Interviewer: The target is the putative Se/S carrier protein-like domain-containing protein from Caminicella sporogenes.

Target sequence: MIAGQNAKYYLIVFNSKNHAYYLESILKKSGYNPKLINVPKYLSKHCSLGLIIYDENIVKFSIEKIEEKKLDIYKVYKYCFKNRKKIYEVIYKS

Starting nanobody: QVQLVESGGGLVQPGRSLRLSCAASGYRGRYFIMAWYRQAPGKQRELVASIDGDDSIDYADSVKGRFTISRDNGKNTVYLQMNSLKPEDTAVYYCNVLGGFYWGQGTQVTVSS

Folding the sequences together gives this model.
């Protein structure tokens, strides 16, 4: 269920756990510590790792890196307030 | 590097139709959220229509029933079919991808006699 009224974050869900660790490492080297999580079933196809990212510029960088390195992702979600409801909007998927 | 190419704007009479197109490069074969916004002189930019990566569609109330957003089978081009155009639809229309990360330069739509 919806957490807070102002909660906004991005969730990158990976098909490959190794690719989740890889991107986490890249972001840490660039000075950003994303949250590594086990993704809830309703947001993933199977047991998947994901990265929670709050900074929009880091998400943009991450998507560019995903394309550059051909990382195996399921979806990138934006958890946000839309039409007076909190939803997971799919901003990018394979 | 995402590049956006917008087309389809112009001057039309009220009641006529236009079709806007926006092609996004760099992410071919992927689904991503794409949207049309518009900005009339002296007004704030407003969402017109969006289609997300799972094809969930949202429209501004002022355009429902008249405008239709769609995406091509290649997943990199978004269209806005604008029927029954009104002078109030006059604005610069902007393509937007990935939830505001990339914006087009805009295309002018003018609805006037």
């Amino acid at each position: 269920m919806i957490a807070g009224q102002n909660a906004k974050y991005y969730l990158i869900v990976f098909n490959s756990k190794n690719h989740a660790y890889y991107l986490e490492s890249i972001l840490k080297k660039s000075g950003y510590n994303p949250k590594l999580i086990n993704v809830p079933k309703y947001l993933s196809k199977h047991c998947s790792l994901g990265l929670i990212i709050y900074d929009e510029n880091i998400v943009k960088f991450s998507i560019e890196k995903i394309e550059e390195k051909k990382l195996d992702i399921y979806k990138v979600y934006k958890y946000c307030f839309k039409n007076r409801k909190k939803i997971y909007e799919v901003i990018y998927k394979s | 590097q995402v590049q956006l190419v917008e087309s389809g704007g112009g001057l039309v009479q009220p009641g006529r139709s236009l079709r806007l197109s926006c092609a996004a490069s760099g992410y071919r074969g992927r689904y991503f959220i794409m949207a049309w916004y518009r900005q009339a002189p002296g007004k704030q930019r407003e969402l017109v229509a969006s289609i997300d990566g799972d094809d969930s569609i949202d429209y501004a109330d002022s355009v429902k029933g008249r405008f239709t957003i769609s995406r091509d089978n290649g997943k990199n081009t978004v269209y806005l079919q604008m029927n029954s155009l009104k002078p109030e639809d006059t604005a610069v229309y902007y393509c937007n991808v990935l939830g505001g990360f990339y914006w087009g330069q805009g295309t002018q739509v003018t609805v006037s006699s």

Designer: No binder here has been made or tested; all structures and binding effects are predictions.

Interviewer: Numbering sequentially along each chain, what does G53A+D58N+L98P do to the nanobody?

Designer: Predicted binding is greatly reduced, so the starting design remains the reference. In its CDR2, Gly53 hydrogen-bonds through its backbone to target Val90 and Lys93, and Asp58 meets target Lys82 and Asn83. In CDR3, Leu98 lies against target Ile63 and Tyr92. Proline could distort that loop, but the variant has no reliable pose and the three mutations cannot be separated.

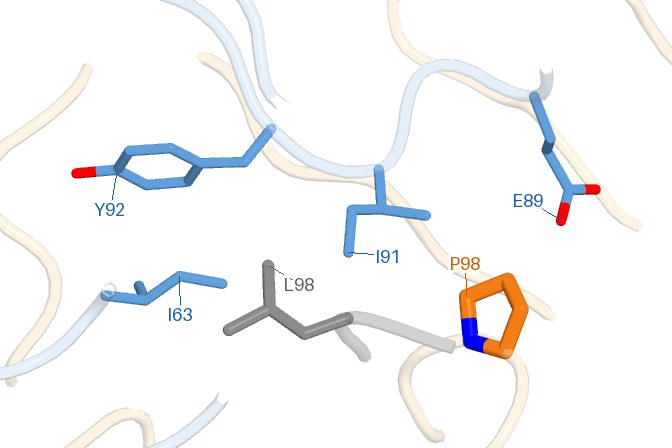
L98P overlaid on the reference pose near target Ile63 and Tyr92, with the old side chain gray, the new one orange and target residues blue. Only one of the repeated predictions is pictured each time, with dashes for its possible hydrogen bonds; the text goes by what most predictions agree on, which may be fewer bonds.

Interviewer: And L98M alone?

Designer: It is a poorer predicted binder, so leucine stays. Methionine still reaches target Ile63 and Tyr92, although binder Asp58 loses touch with target Lys82. This hydrophobic spot may suit a compact side chain better than a long, flexible one.

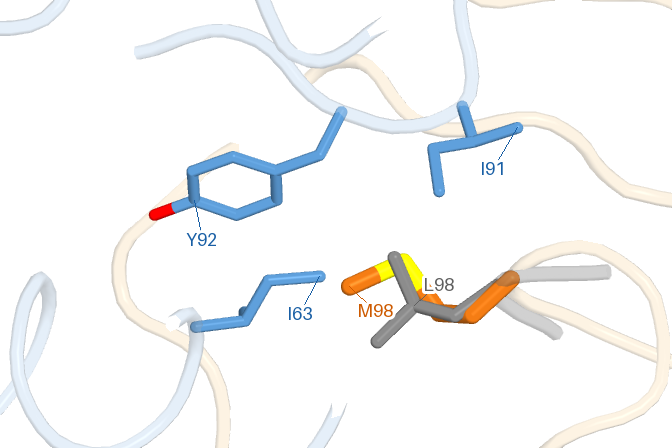
L98M beside target Ile63, Ile91 and Tyr92.

Interviewer: How does S50W+G53T+F101D fare?

Designer: It ranks far worse, with no dependable placement. Ser50 in CDR2 only grazes target Lys82, and both it and Gly53 gain bulk. Phe101 in CDR3 covers target Tyr10 and the helix residues Glu56, Val59, Lys60 and Ile63. Aspartate would put a charge against that partly greasy surface, which is one possible cause.

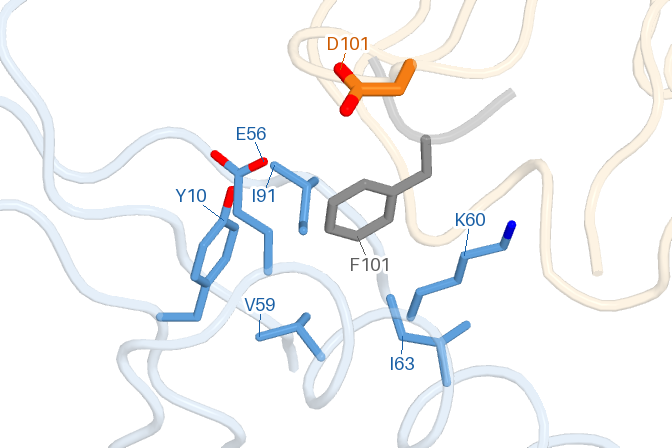
F101D overlaid on the reference pose near target Tyr10, Glu56 and Val59.

Interviewer: What about Y31N+D58N+F101A?

Designer: A large predicted loss, and the pose is uncertain. Tyr31 in CDR1 rests against target Lys93 and shares a backbone hydrogen bond with it. This round removes its ring and that of Phe101, along with Asp58's charge, so too little contact surface may remain.

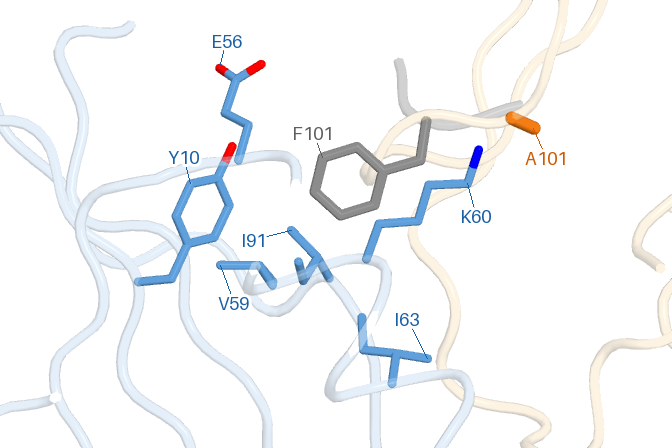
F101A overlaid on the reference pose near target Tyr10, Val59 and Ile63.

Interviewer: What happens with Y31R?

Designer: That single mutation is predicted to be very harmful. No trustworthy pose emerges, but I infer that the side chain matters, since arginine could make the same backbone bond. An aromatic ring can lie along target Lys93, whereas arginine brings a like charge beside it.

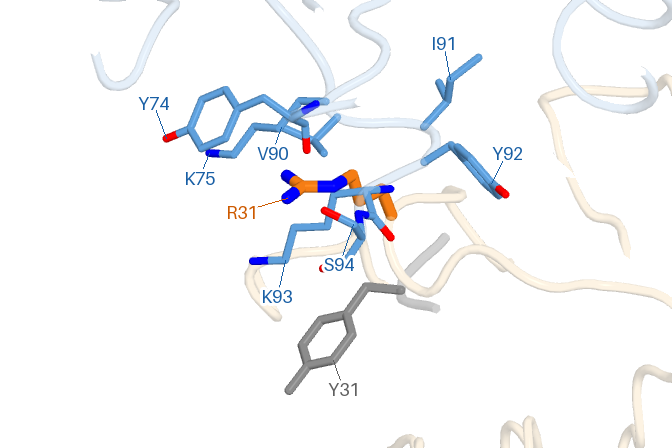
Y31R overlaid on the reference pose near target Lys75 and Lys93.

Interviewer: Where does Y27H+R30H+D52Y land?

Designer: It ranks far below the reference and cannot be placed with confidence. In CDR1, Tyr27 touches target Ile63, Glu67 and Tyr92, while Arg30 forms a salt bridge with Glu67 and a hydrogen bond with Tyr92. In CDR2, Asp52 bonds to the backbone of target Val90. Histidines may preserve little of this, and tyrosine may crowd the target strand.

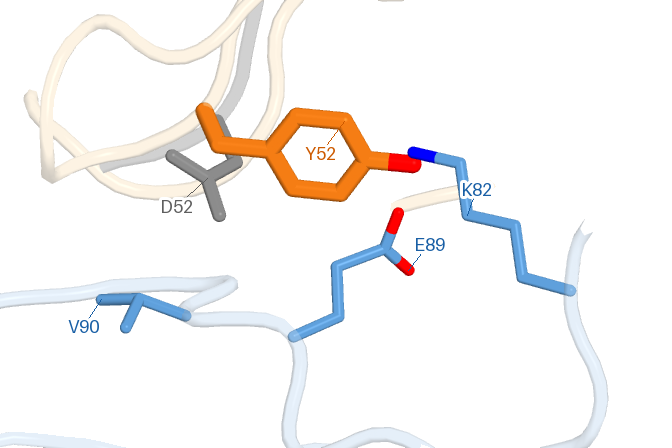
D52Y overlaid on the reference pose near target Glu89 and Val90.

Interviewer: And Y27W+D52V+F101E?

Designer: Predicted binding falls sharply, leaving no clear pose. Valine's side chain cannot replace Asp52's hydrogen bond, glutamate brings a negative charge near target Glu56, and tryptophan enlarges position 27. Any of these could contribute.

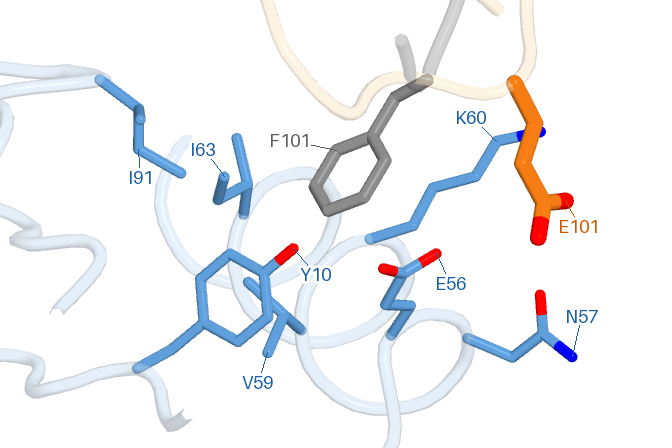
F101E overlaid on the reference pose near target Glu56, Val59 and Lys60.

Interviewer: What comes of G26K+R30S+F101R?

Designer: This is a much poorer predicted binder, again without a settled pose. Gly26 in CDR1 only brushes target Glu67. Lysine there might offer a charge partner, but serine gives up Arg30's salt bridge, and arginine at 101 could sit badly between the target's hydrophobic residues and Lys60.

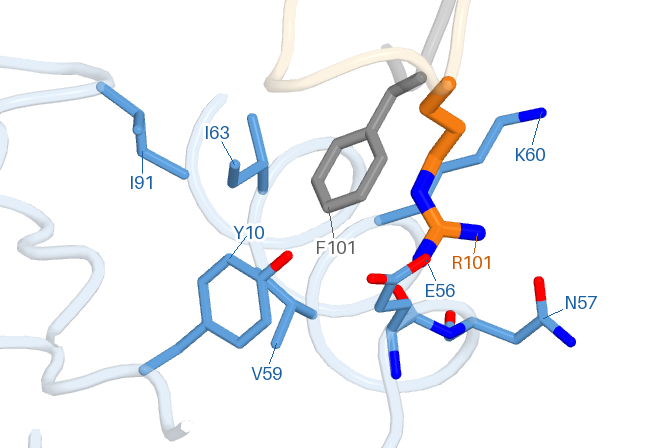
F101R overlaid on the reference pose near target Glu56, Lys60 and Ile63.

Interviewer: How about Y31L+L98I+Y102L?

Designer: The predicted loss is large, and the new contacts are unknown. Tyr102 in CDR3 leans on target Lys60 and hydrogen-bonds to Glu64, a bond leucine's side chain cannot make. Position 31 also loses its ring, and isoleucine moves the branch point at 98. Hydrophobicity alone seems insufficient.

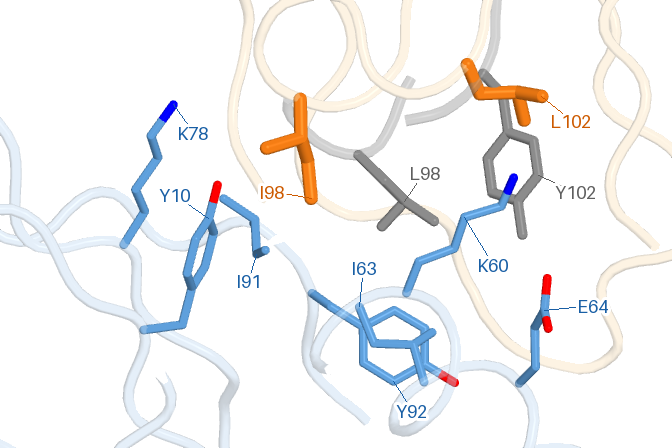
L98I and Y102L overlaid on the reference pose near target Lys60, Ile63, Glu64 and Tyr92.

Interviewer: What does Y31K+L98M+F101Y give?

Designer: It ranks much worse and yields no credible pose. L98M is already unfavorable alone, and lysine at 31 would face target Lys93 with a like charge, as arginine would. The hydroxyl added at 101 cannot be judged in that company.

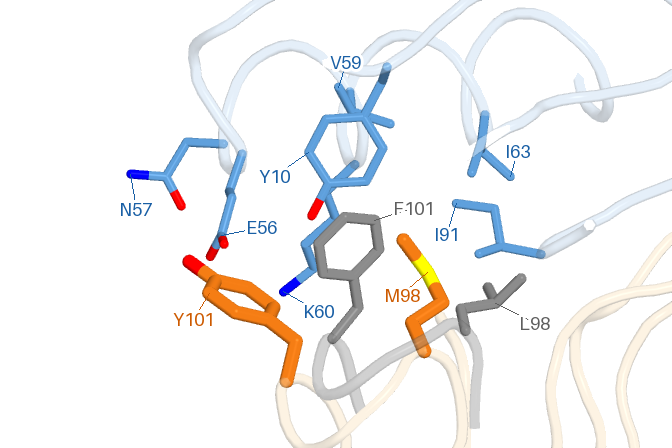
F101Y and L98M overlaid on the reference pose near target Tyr10, Val59 and Ile63.

Interviewer: And D54Q?

Designer: Predicted binding is greatly reduced. Asp54 in CDR2 forms salt bridges with target Lys75 and Lys93 and touches Val90. Glutamine is longer and neutral. The variant's placement is unresolved, but losing the charge between two lysines is the likely explanation.

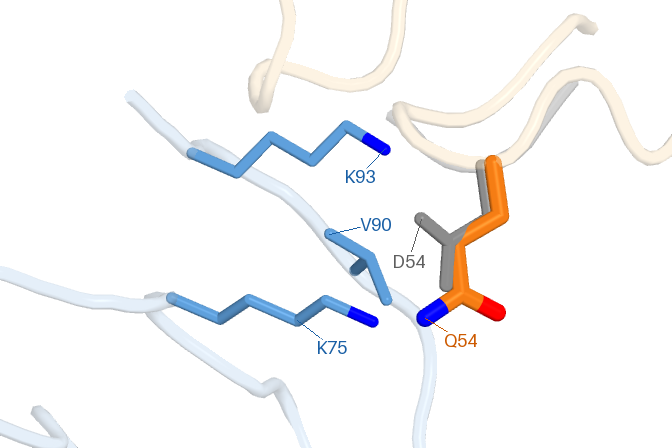
D54Q overlaid on the reference pose near target Lys75, Val90 and Lys93.

Interviewer: What is the effect of F32V?

Designer: Predicted binding is essentially unchanged, and the reference keeps Phe32. Valine at this CDR1 position still contacts target Tyr92, so the ring appears dispensable. Binder Arg30 gains a backbone bond to target Lys93, while binder Tyr27 slips off target Ile63.

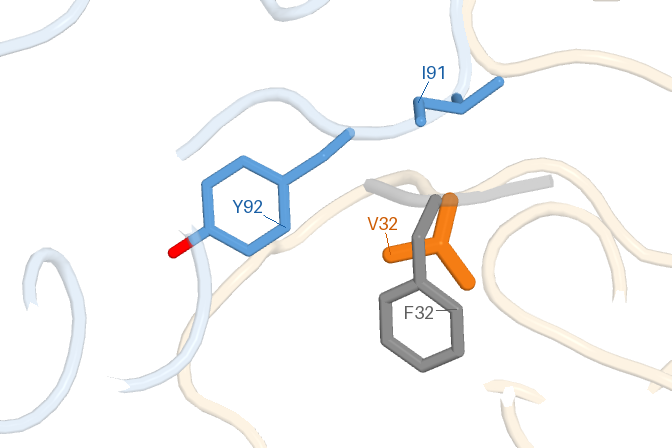
F32V beside target Ile91 and Tyr92.

Interviewer: How does G53A+D58N+F101M do?

Designer: Predicted binding is improved, and this becomes the reference. Ala53 keeps the backbone bond to target Val90 and loses the one to Lys93, but now nestles against Val90, Tyr92 and Lys93. Asn58 has no lasting target contact. Met101 covers the same helix residues as phenylalanine, though not Tyr10. Alanine may fill a small gap and methionine may mold to the helix, but neither is tested alone.

G53A and D58N also appear in the first round, which points toward L98P as the trouble there, unless F101M compensates here.

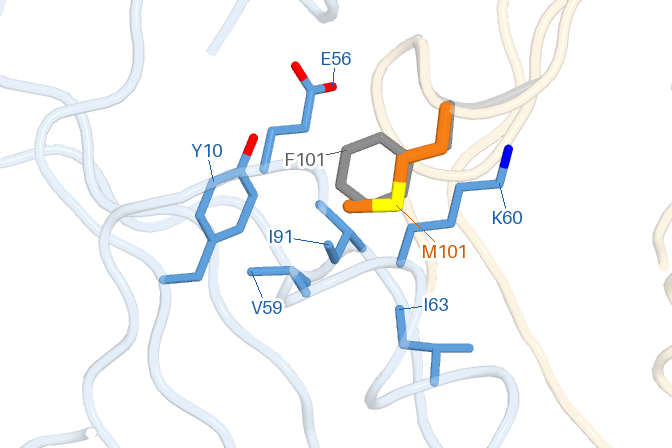
F101M beside target Glu56, Val59, Lys60 and Ile63.

Interviewer: What about I33S?

Designer: It brings a predicted gain and is carried forward as the reference. Ile33 in CDR1 touches target Glu89 and Ile91. Serine gives up Glu89 but keeps both the contact and the backbone bond with Ile91. In CDR3, the backbones of Gly99 and Met101 gain hydrogen bonds to target Lys78 and Lys60, respectively, while Tyr102 loses its bond to target Glu64. A smaller side chain may let the nanobody settle more comfortably.

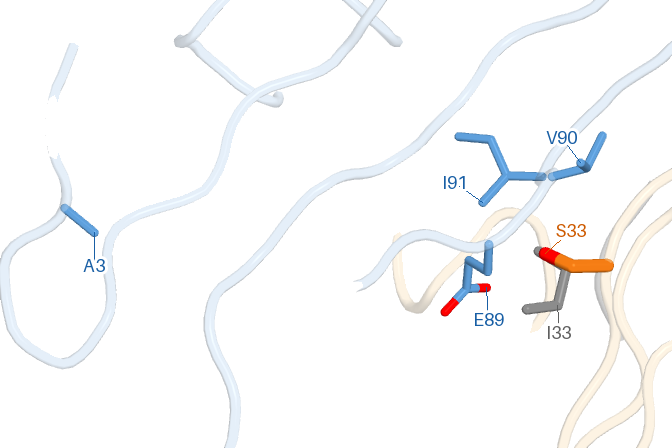
I33S beside target Glu89, Val90 and Ile91.

Interviewer: And S33A?

Designer: It is predicted to be harmless but no better, so serine stays. Alanine has the same interactions with target Ile91, and binder Leu98 regains contact with target Ile63. That suggests small size matters more at 33 than the hydroxyl does.

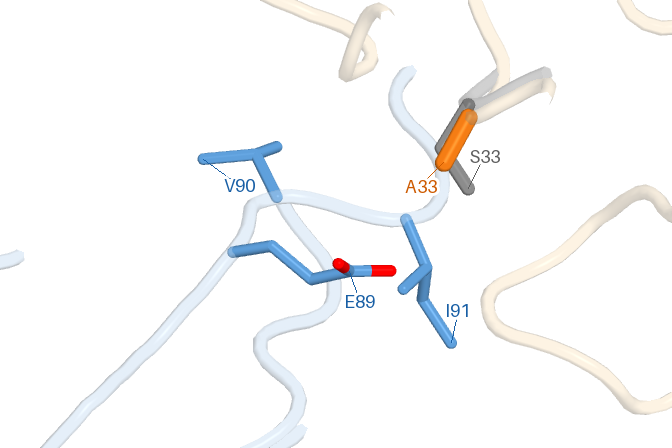
S33A beside target Glu89, Val90 and Ile91.

Interviewer: What follows from R30Y+A53V+G99R?

Designer: A large predicted loss, with no convincing pose. In this reference, Arg30 simply lies against target Tyr92 and Ser94. Valine may overfill Ala53's space, as threonine might have earlier, and arginine at 99 would add bulk and positive charge near target Lys78. Their separate effects are unknown.

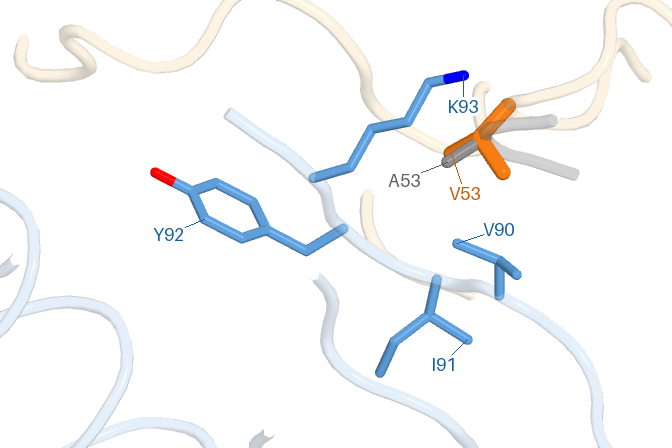
A53V beside target Val90, Tyr92 and Lys93.

Interviewer: How does Y27F+R30P+Y31W compare?

Designer: It ranks about the same, so the reference holds. Phe27 retains only a glancing contact with target Glu67, and Pro30 leaves Tyr92 and Ser94. Trp31 keeps the backbone bond and side-chain contact with target Lys93 and extends to Ser94. Binder Arg28 now engages target Glu67, and binder Leu98 touches target Ile63. These gains may offset the losses, and the result fits a preference for an aromatic ring at 31.

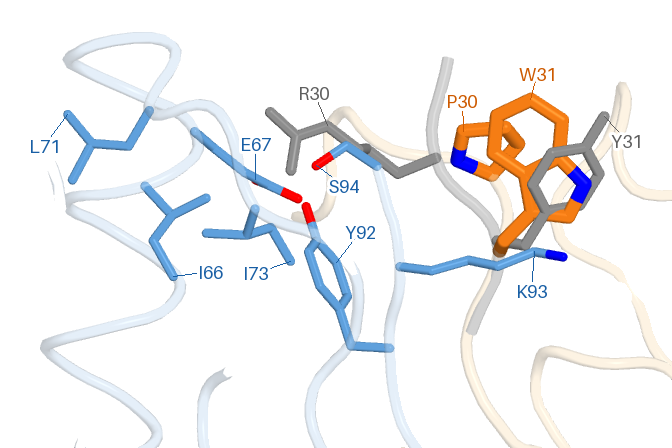
Y31W and R30P near target Glu67, Tyr92, Lys93 and Ser94.

Interviewer: Which design is best overall?

Designer: The one carrying I33S+G53A+D58N+F101M. It is a far better predicted binder than the start, although its modelled interface is only moderately certain.

Final nanobody: QVQLVESGGGLVQPGRSLRLSCAASGYRGRYFSMAWYRQAPGKQRELVASIDADDSINYADSVKGRFTISRDNGKNTVYLQMNSLKPEDTAVYYCNVLGGMYWGQGTQVTVSS

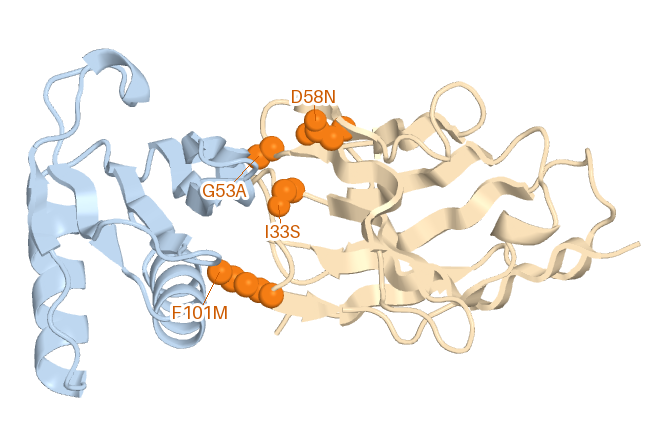
The final complex, with the target pale blue, the binder pale orange and side chains changed from the start as orange spheres.

Interviewer: What does this target want from a binder?

Designer: The predictions favor backbone pairing with the target strand from Val90 to Lys93, through binder positions 31, 33 and 53. They favor an aromatic at 31, serine or alanine at 33, and aspartate at 54 between target Lys75 and Lys93. Leucine is preferred to methionine at 98, beside target Tyr92, while 32 accepts a smaller hydrophobic residue. Alanine at 53 and methionine at 101, against the target helix, are supported only as part of a combination. Positions 27 and 30 appear to allow some change.

The clearest things to avoid are arginine at 31 and glutamine in place of Asp54. With less certainty, because those mutations come in groups, the predictions also disfavor replacing Asp52, branched residues at 53, proline at 98, and a charged or tiny side chain at 101.